Q: What is the target, and where does the binder sit on it?

A: It is a YbaB/EbfC family nucleoid-associated protein from Mycolicibacterium. The site combines strands with neighbouring helices and loops, and offers both nonpolar and acidic side chains.

Q: The target sequence is: MSEVPSDDALCAFMTEYARQRSTSTVSGRQALAAVKAEAYSADEAVWACADGQGFVEALMIDDKAIAANTVQDLEDLISDALVDASSRGQAEGTIALSTVQSAYESAGLRSRNGKRITDAGEA

The starting design, a 65-residue minibinder, is: SFEVDFGSFKLEDEVRAEEEDARFRVYFGRPKEDGEIYASIIRISKDKKISAVIVLAEEYEKLYN

Backbone model:
Amino acid sequence: MSEVPSDDALCAFMTEYARQRSTSTVSGRQALAAVKAEAYSADEAVWACADGQGFVEALMIDDKAIAANTVQDLEDLISDALVDASSRGQAEGTIALSTVQSAYESAGLRSRNGKRITDAGEA
Amino acid sequence: SFEVDFGSFKLEDEVRAEEEDARFRVYFGRPKEDGEIYASIIRISKDKKISAVIVLAEEYEKLYN
């Protein structure tokens, strides 16, 4: 029987179980949500903002850029800002999560099945 | 500045589309809080009016098939 996690119950549980691995999963999710990664397209035409999971939260387009660019260029500028903000957010989120995970490991983790992490020597 | 209300949305895929009087780009992805696939449609008319709408991907297929 293959273990196929149901999609988003356990992607939320990615937050969370990274979280079955860590009592700090709530704080991990909070750390990711606190990330604010901003990106601009060329000439500051489009600005986008994403969180630590790469979810875009805001997009703003400069009125001068709307006037100055073709429709096709605007499409490309919007996509550039979205992708860049999402990519930066994910990178910052990785750092934020590793900080939370390091603190959790220092505090002596409770394993997801009740065994301590130091039982890793069982391998 | 002009703000587009995009919601909280993670990009999974995108498709370019063009109609007689507009270009638009469709982003398929997921909002943070559920697992359904959504299409976020950013439409730019030839007179540079920009609008955005989010629909379920299934509804997008019905509207634009």

How do they meet?

A: Every structure and binding outcome here is predicted rather than measured. Binder F2, V4 and F9 pair their backbones with target I61, L59 and V56. Binder F6, I44 and I50 rest on nonpolar patches, while binder R23 and R25 form salt bridges with target E75. This design is the first parent sequence, and a candidate takes over that role only by improving on it.

Q: What happens with the binder replacements S8->Y/K48->W?

A: Predicted binding is reduced. In the parent sequence, S8 only grazes the target, while K48 hydrogen bonds to the backbone of target I66, A67 and N69. The candidate cannot be placed reliably. Losing the lysine's bonds is a plausible cause, but the two replacements are not tested apart.

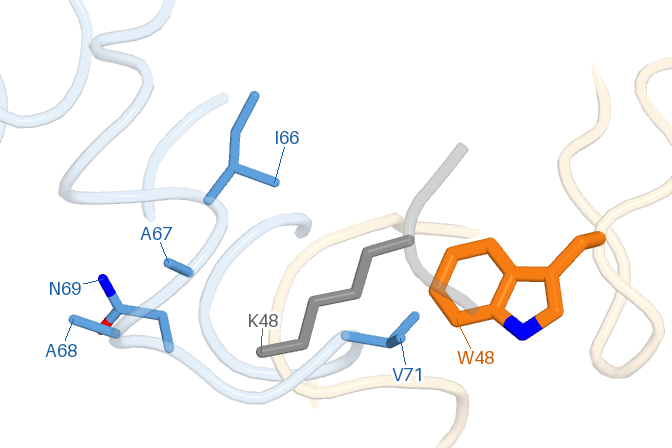
K48->W is overlaid on the parent pose near target I66, A67 and N69, with the old side chain gray, the new one orange and target residues blue. Dashes in these pictures mark polar contacts in a single prediction; the description keeps to bonds found in a majority of the models.

Q: How does F6->R fare?

A: It reduces predicted binding. Binder F6 lies against target V56 and L82, and with arginine the binder's position becomes uncertain. A charged group probably suits this greasy patch poorly.

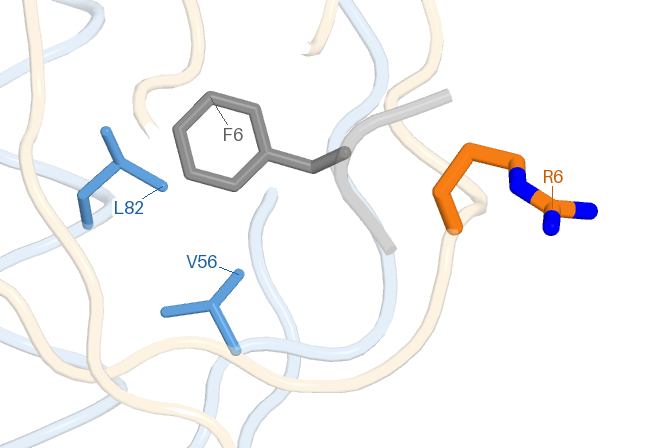
F6->R is overlaid on the parent pose beside target V56 and L82.

Q: And F9->K?

A: Predicted binding is reduced here too. Binder F9 shares a backbone hydrogen bond with target V56, and the candidate yields no dependable complex. Lysine has the same backbone groups, so that contact alone does not explain the result.

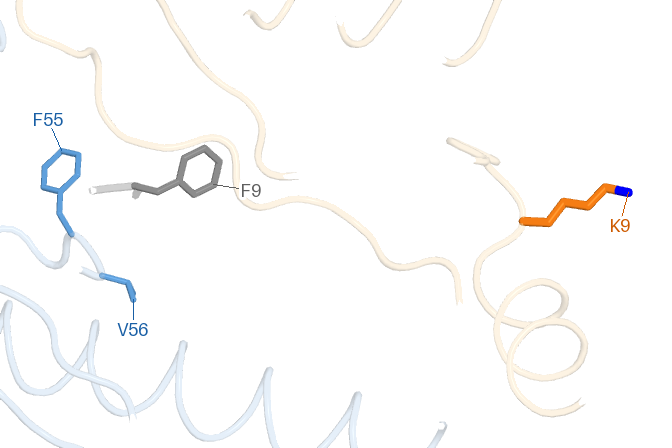
F9->K is overlaid on the parent pose beside target F55 and V56.

Q: What about S45->L/K46->Y?

A: The pair reduces predicted binding. Both original residues merely brush target V71, and the candidate has no clear placement. Such light contacts explain little, though the replacements might disturb the binder's own strand and loop.

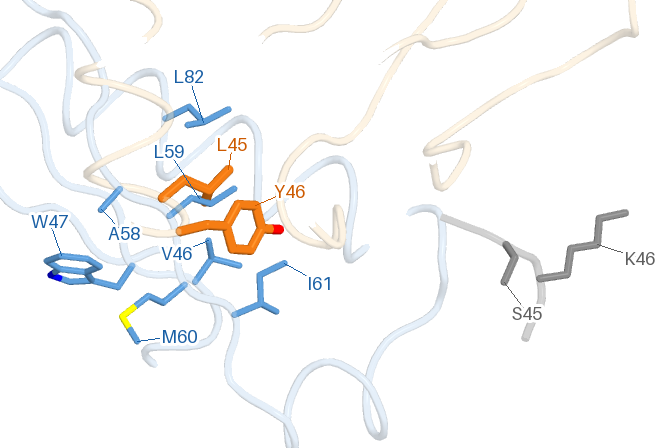
S45->L/K46->Y is overlaid on the parent pose, with target residues including L59, M60 and I61.

Q: What does F9->G do?

A: Again, predicted binding is reduced. No trustworthy arrangement emerges to show whether the backbone bond to target V56 survives. Glycine removes the side chain and adds flexibility, which may loosen the binder strand that makes this bond.

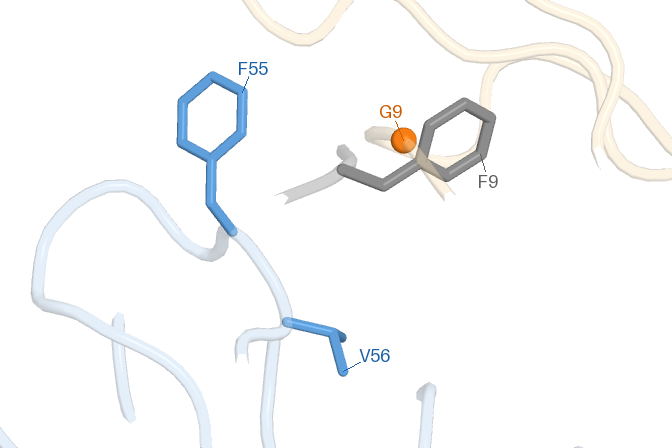
F9->G is overlaid on the parent pose beside target F55 and V56.

Q: How about I50->W?

A: This candidate has reduced predicted binding. Binder I50 sits against target I66, whereas the tryptophan's contacts cannot be assigned with confidence. Both side chains are nonpolar, so the trouble may be the ring's size or shape.

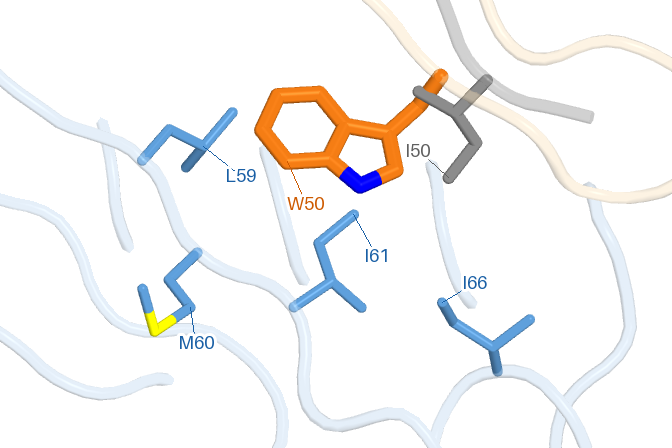
I50->W is shown with target L59, M60, I61 and I66.

Q: What comes of V4->A?

A: Predicted binding is greatly improved, and this candidate becomes the parent sequence. Alanine gives up valine's side-chain contact with target L59 but keeps the backbone hydrogen bond. Meanwhile, binder F6 gains a backbone bond and packing with target E57, and binder K10 meets target G54. The smaller side chain may let the chains settle closer and extend their pairing.

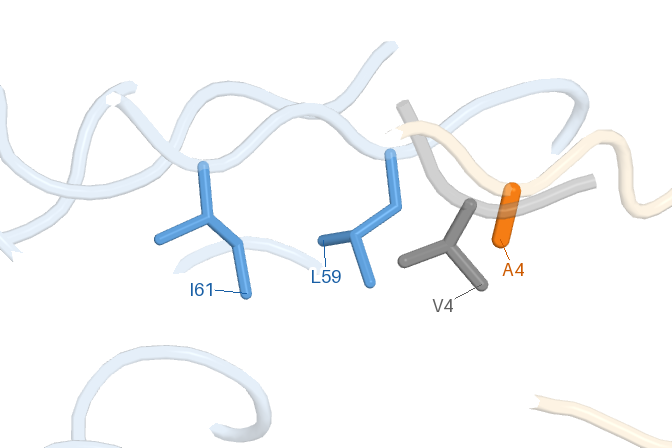
V4->A is shown with target L59 and I61.

Q: What about I44->V?

A: It greatly reduces predicted binding relative to the new parent sequence. Binder I44 nestles among target V71, L74 and E75, and with valine the docking is uncertain. Valine is only one carbon smaller, but it may fall short of that helix surface.

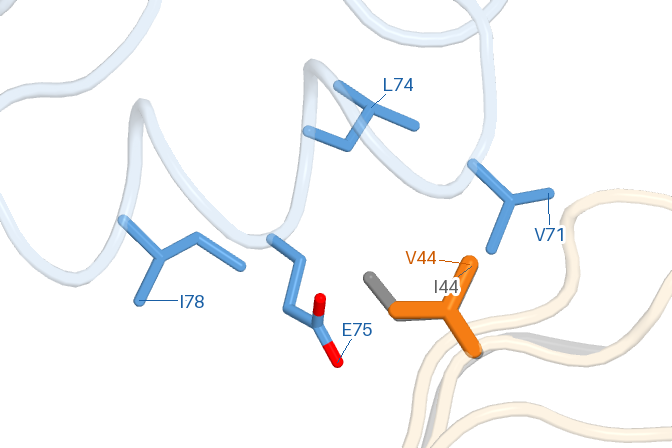
I44->V is overlaid on the parent pose beside target V71, L74, E75 and I78.

Q: And E14->I?

A: Predicted binding is sharply reduced. In the parent sequence, E14 hydrogen bonds to target S79, while the candidate has no reliable fit. An isoleucine side chain cannot make that bond, which may account for the drop.

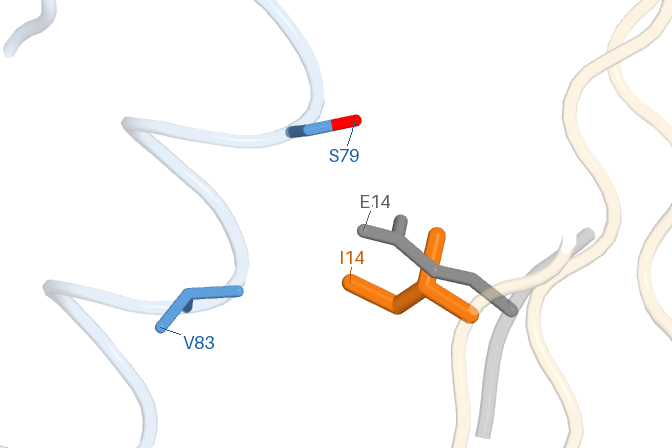
E14->I is shown with target S79 and V83.

Q: How does K32->Q/K48->R turn out?

A: Predicted binding is much reduced. Binder K32 forms a salt bridge with target D51 and leans on target F55, while binder K48 bonds to the target backbone around I66. The candidate's contacts are unresolved. Glutamine lacks the charge for the bridge, and arginine presents its charge in a different shape, so either or both could be responsible.

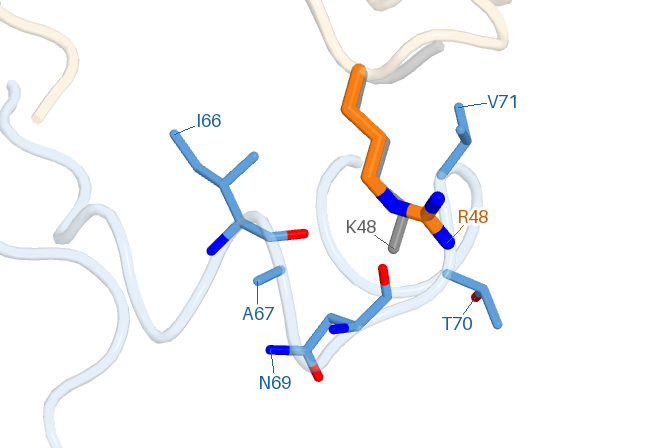
K48->R is overlaid on the parent pose near target I66, A67 and N69.

Q: What is the result of F9->L?

A: Predicted binding is improved, so leucine joins A4 in the parent sequence. Its backbone bond to target V56 persists, and binder S8 now bonds to that backbone too. Binder K10 reaches target Q53 and binder K48 reaches target T70, although binder F6 loses touch with target A58, and binder I44 with target E75. Taken with lysine and glycine, this suggests that position 9 prefers a nonpolar side chain, with leucine fitting better than a ring.

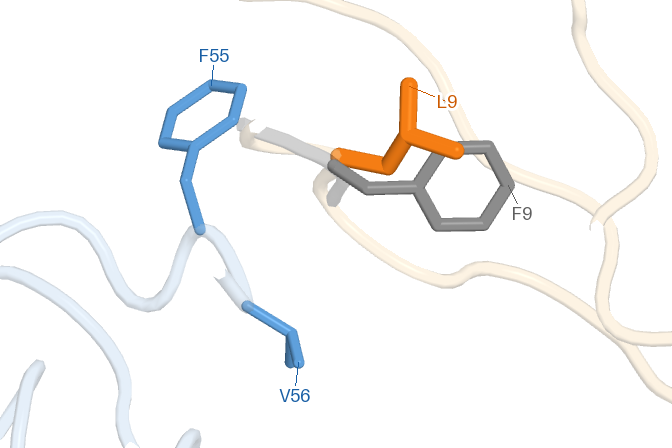
F9->L is shown with target F55 and V56.

Q: What happens with F6->M/F24->L?

A: Together they improve predicted binding, and both are carried forward. Binder M6 keeps the phenylalanine's contacts with target V56, E57, L59 and L82 and adds A58. Binder position 24 only skims target E75 before and after, and binder K48 stops packing against target T70 and V71. Flexible methionine may follow the nonpolar patch more closely, but neither replacement can be credited alone.

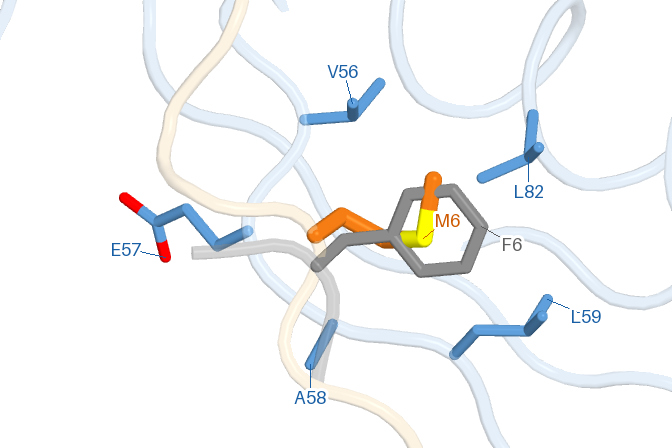
F6->M is shown with target V56, E57, A58, L59 and L82.

Q: And S8->G?

A: Predicted binding is essentially unchanged, so serine stays. Glycine makes the same backbone bond to target V56, suggesting that the serine side chain adds little.

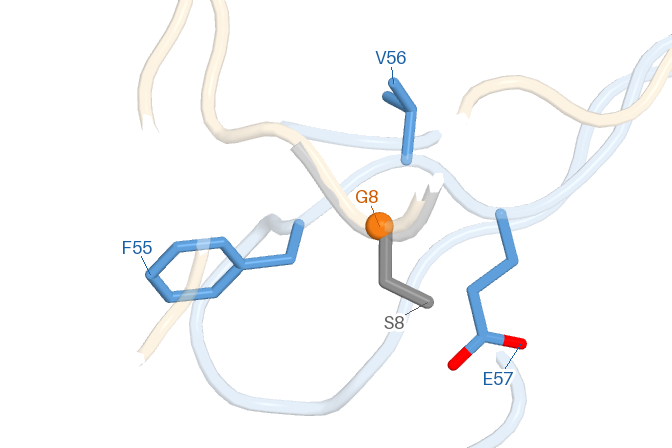
S8->G is shown with target F55, V56 and E57.

Q: How does L11->I compare?

A: It leaves predicted binding about level, and leucine is retained. Binder L11 touches target V56 and L82, whereas isoleucine keeps only V56, and binder K10 no longer packs against target Q53. These losses appear tolerable.

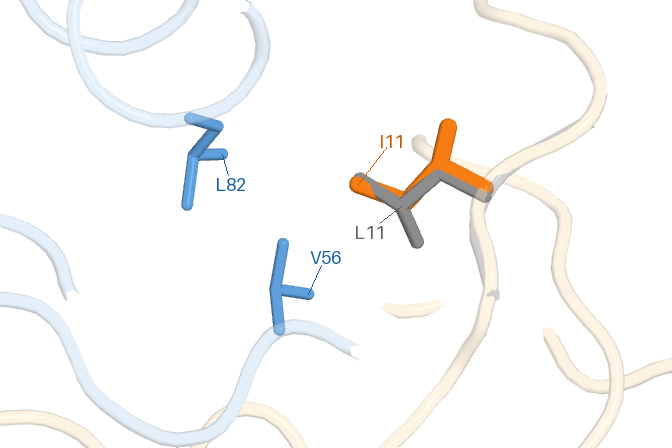
L11->I is shown with target V56 and L82.

Q: What does L63->I do?

A: Predicted binding is roughly unchanged, and the parent sequence stands. Neither side chain at this position in the binder's helix makes lasting contact with the target, which is consistent with the result.

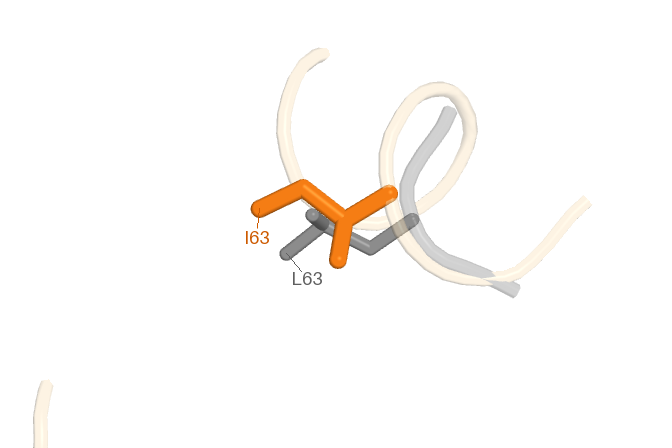
L63->I is shown with no target residue close enough to draw.

Q: What about R16->D?

A: Predicted binding is improved, and the replacement is kept. Binder R16 forms a salt bridge with target D76 in the starting design but hardly reaches it in the parent sequence. The aspartate lies near target E75, where like charges should repel, so its own contacts do not explain the gain. Elsewhere, binder R25 gains a hydrogen bond to the backbone of target E75, and binder K48 shifts its packing from target I66 to T70 and V71. The benefit may therefore be indirect.

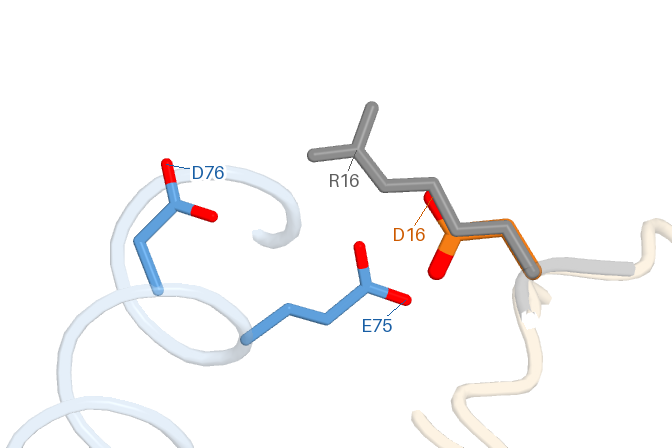
R16->D is shown with target E75 and D76.

Q: Which design comes out best overall?

A: The one carrying V4->A/F6->M/F9->L/R16->D/F24->L. Its predicted binding is greatly improved over the start, and its interface is modelled with confidence.

Its sequence is: SFEADMGSLKLEDEVDAEEEDARLRVYFGRPKEDGEIYASIIRISKDKKISAVIVLAEEYEKLYN

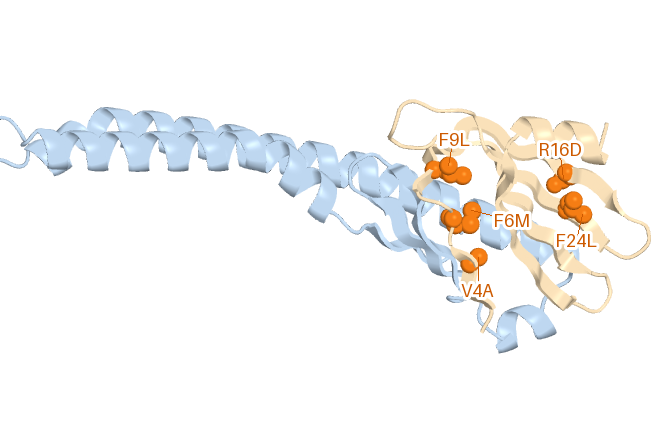
The whole final complex is shown with the target pale blue, the binder pale orange and side chains that differ from the start as orange spheres.

Q: So what does this target want from a binder?

A: The predictions favor backbone pairing along target V56 to I61, supplied by binder positions 2, 4, 6, 8 and 9. That stretch does best with small alanine at 4, leucine at 9 and a nonpolar side chain at 6, where methionine is supported only alongside binder L24.

Against the target's helices, they favor isoleucine at binder 44 and 50. The best model also has binder R23 and R25 facing the acidic patch at target E75 and D76, and binder E14 and Y27 hydrogen bonding to target S79. Binder K32 pairs with target D51 and binder K48 bonds to the target backbone, though neither lysine is tested alone. Aspartate is preferred to arginine at binder 16, despite the nearby acids.

In the binder, the predictions argue against positive charge at 6 or 9, glycine at 9, a shorter side chain at 44, a bulky ring at 50 and a nonpolar replacement at 14.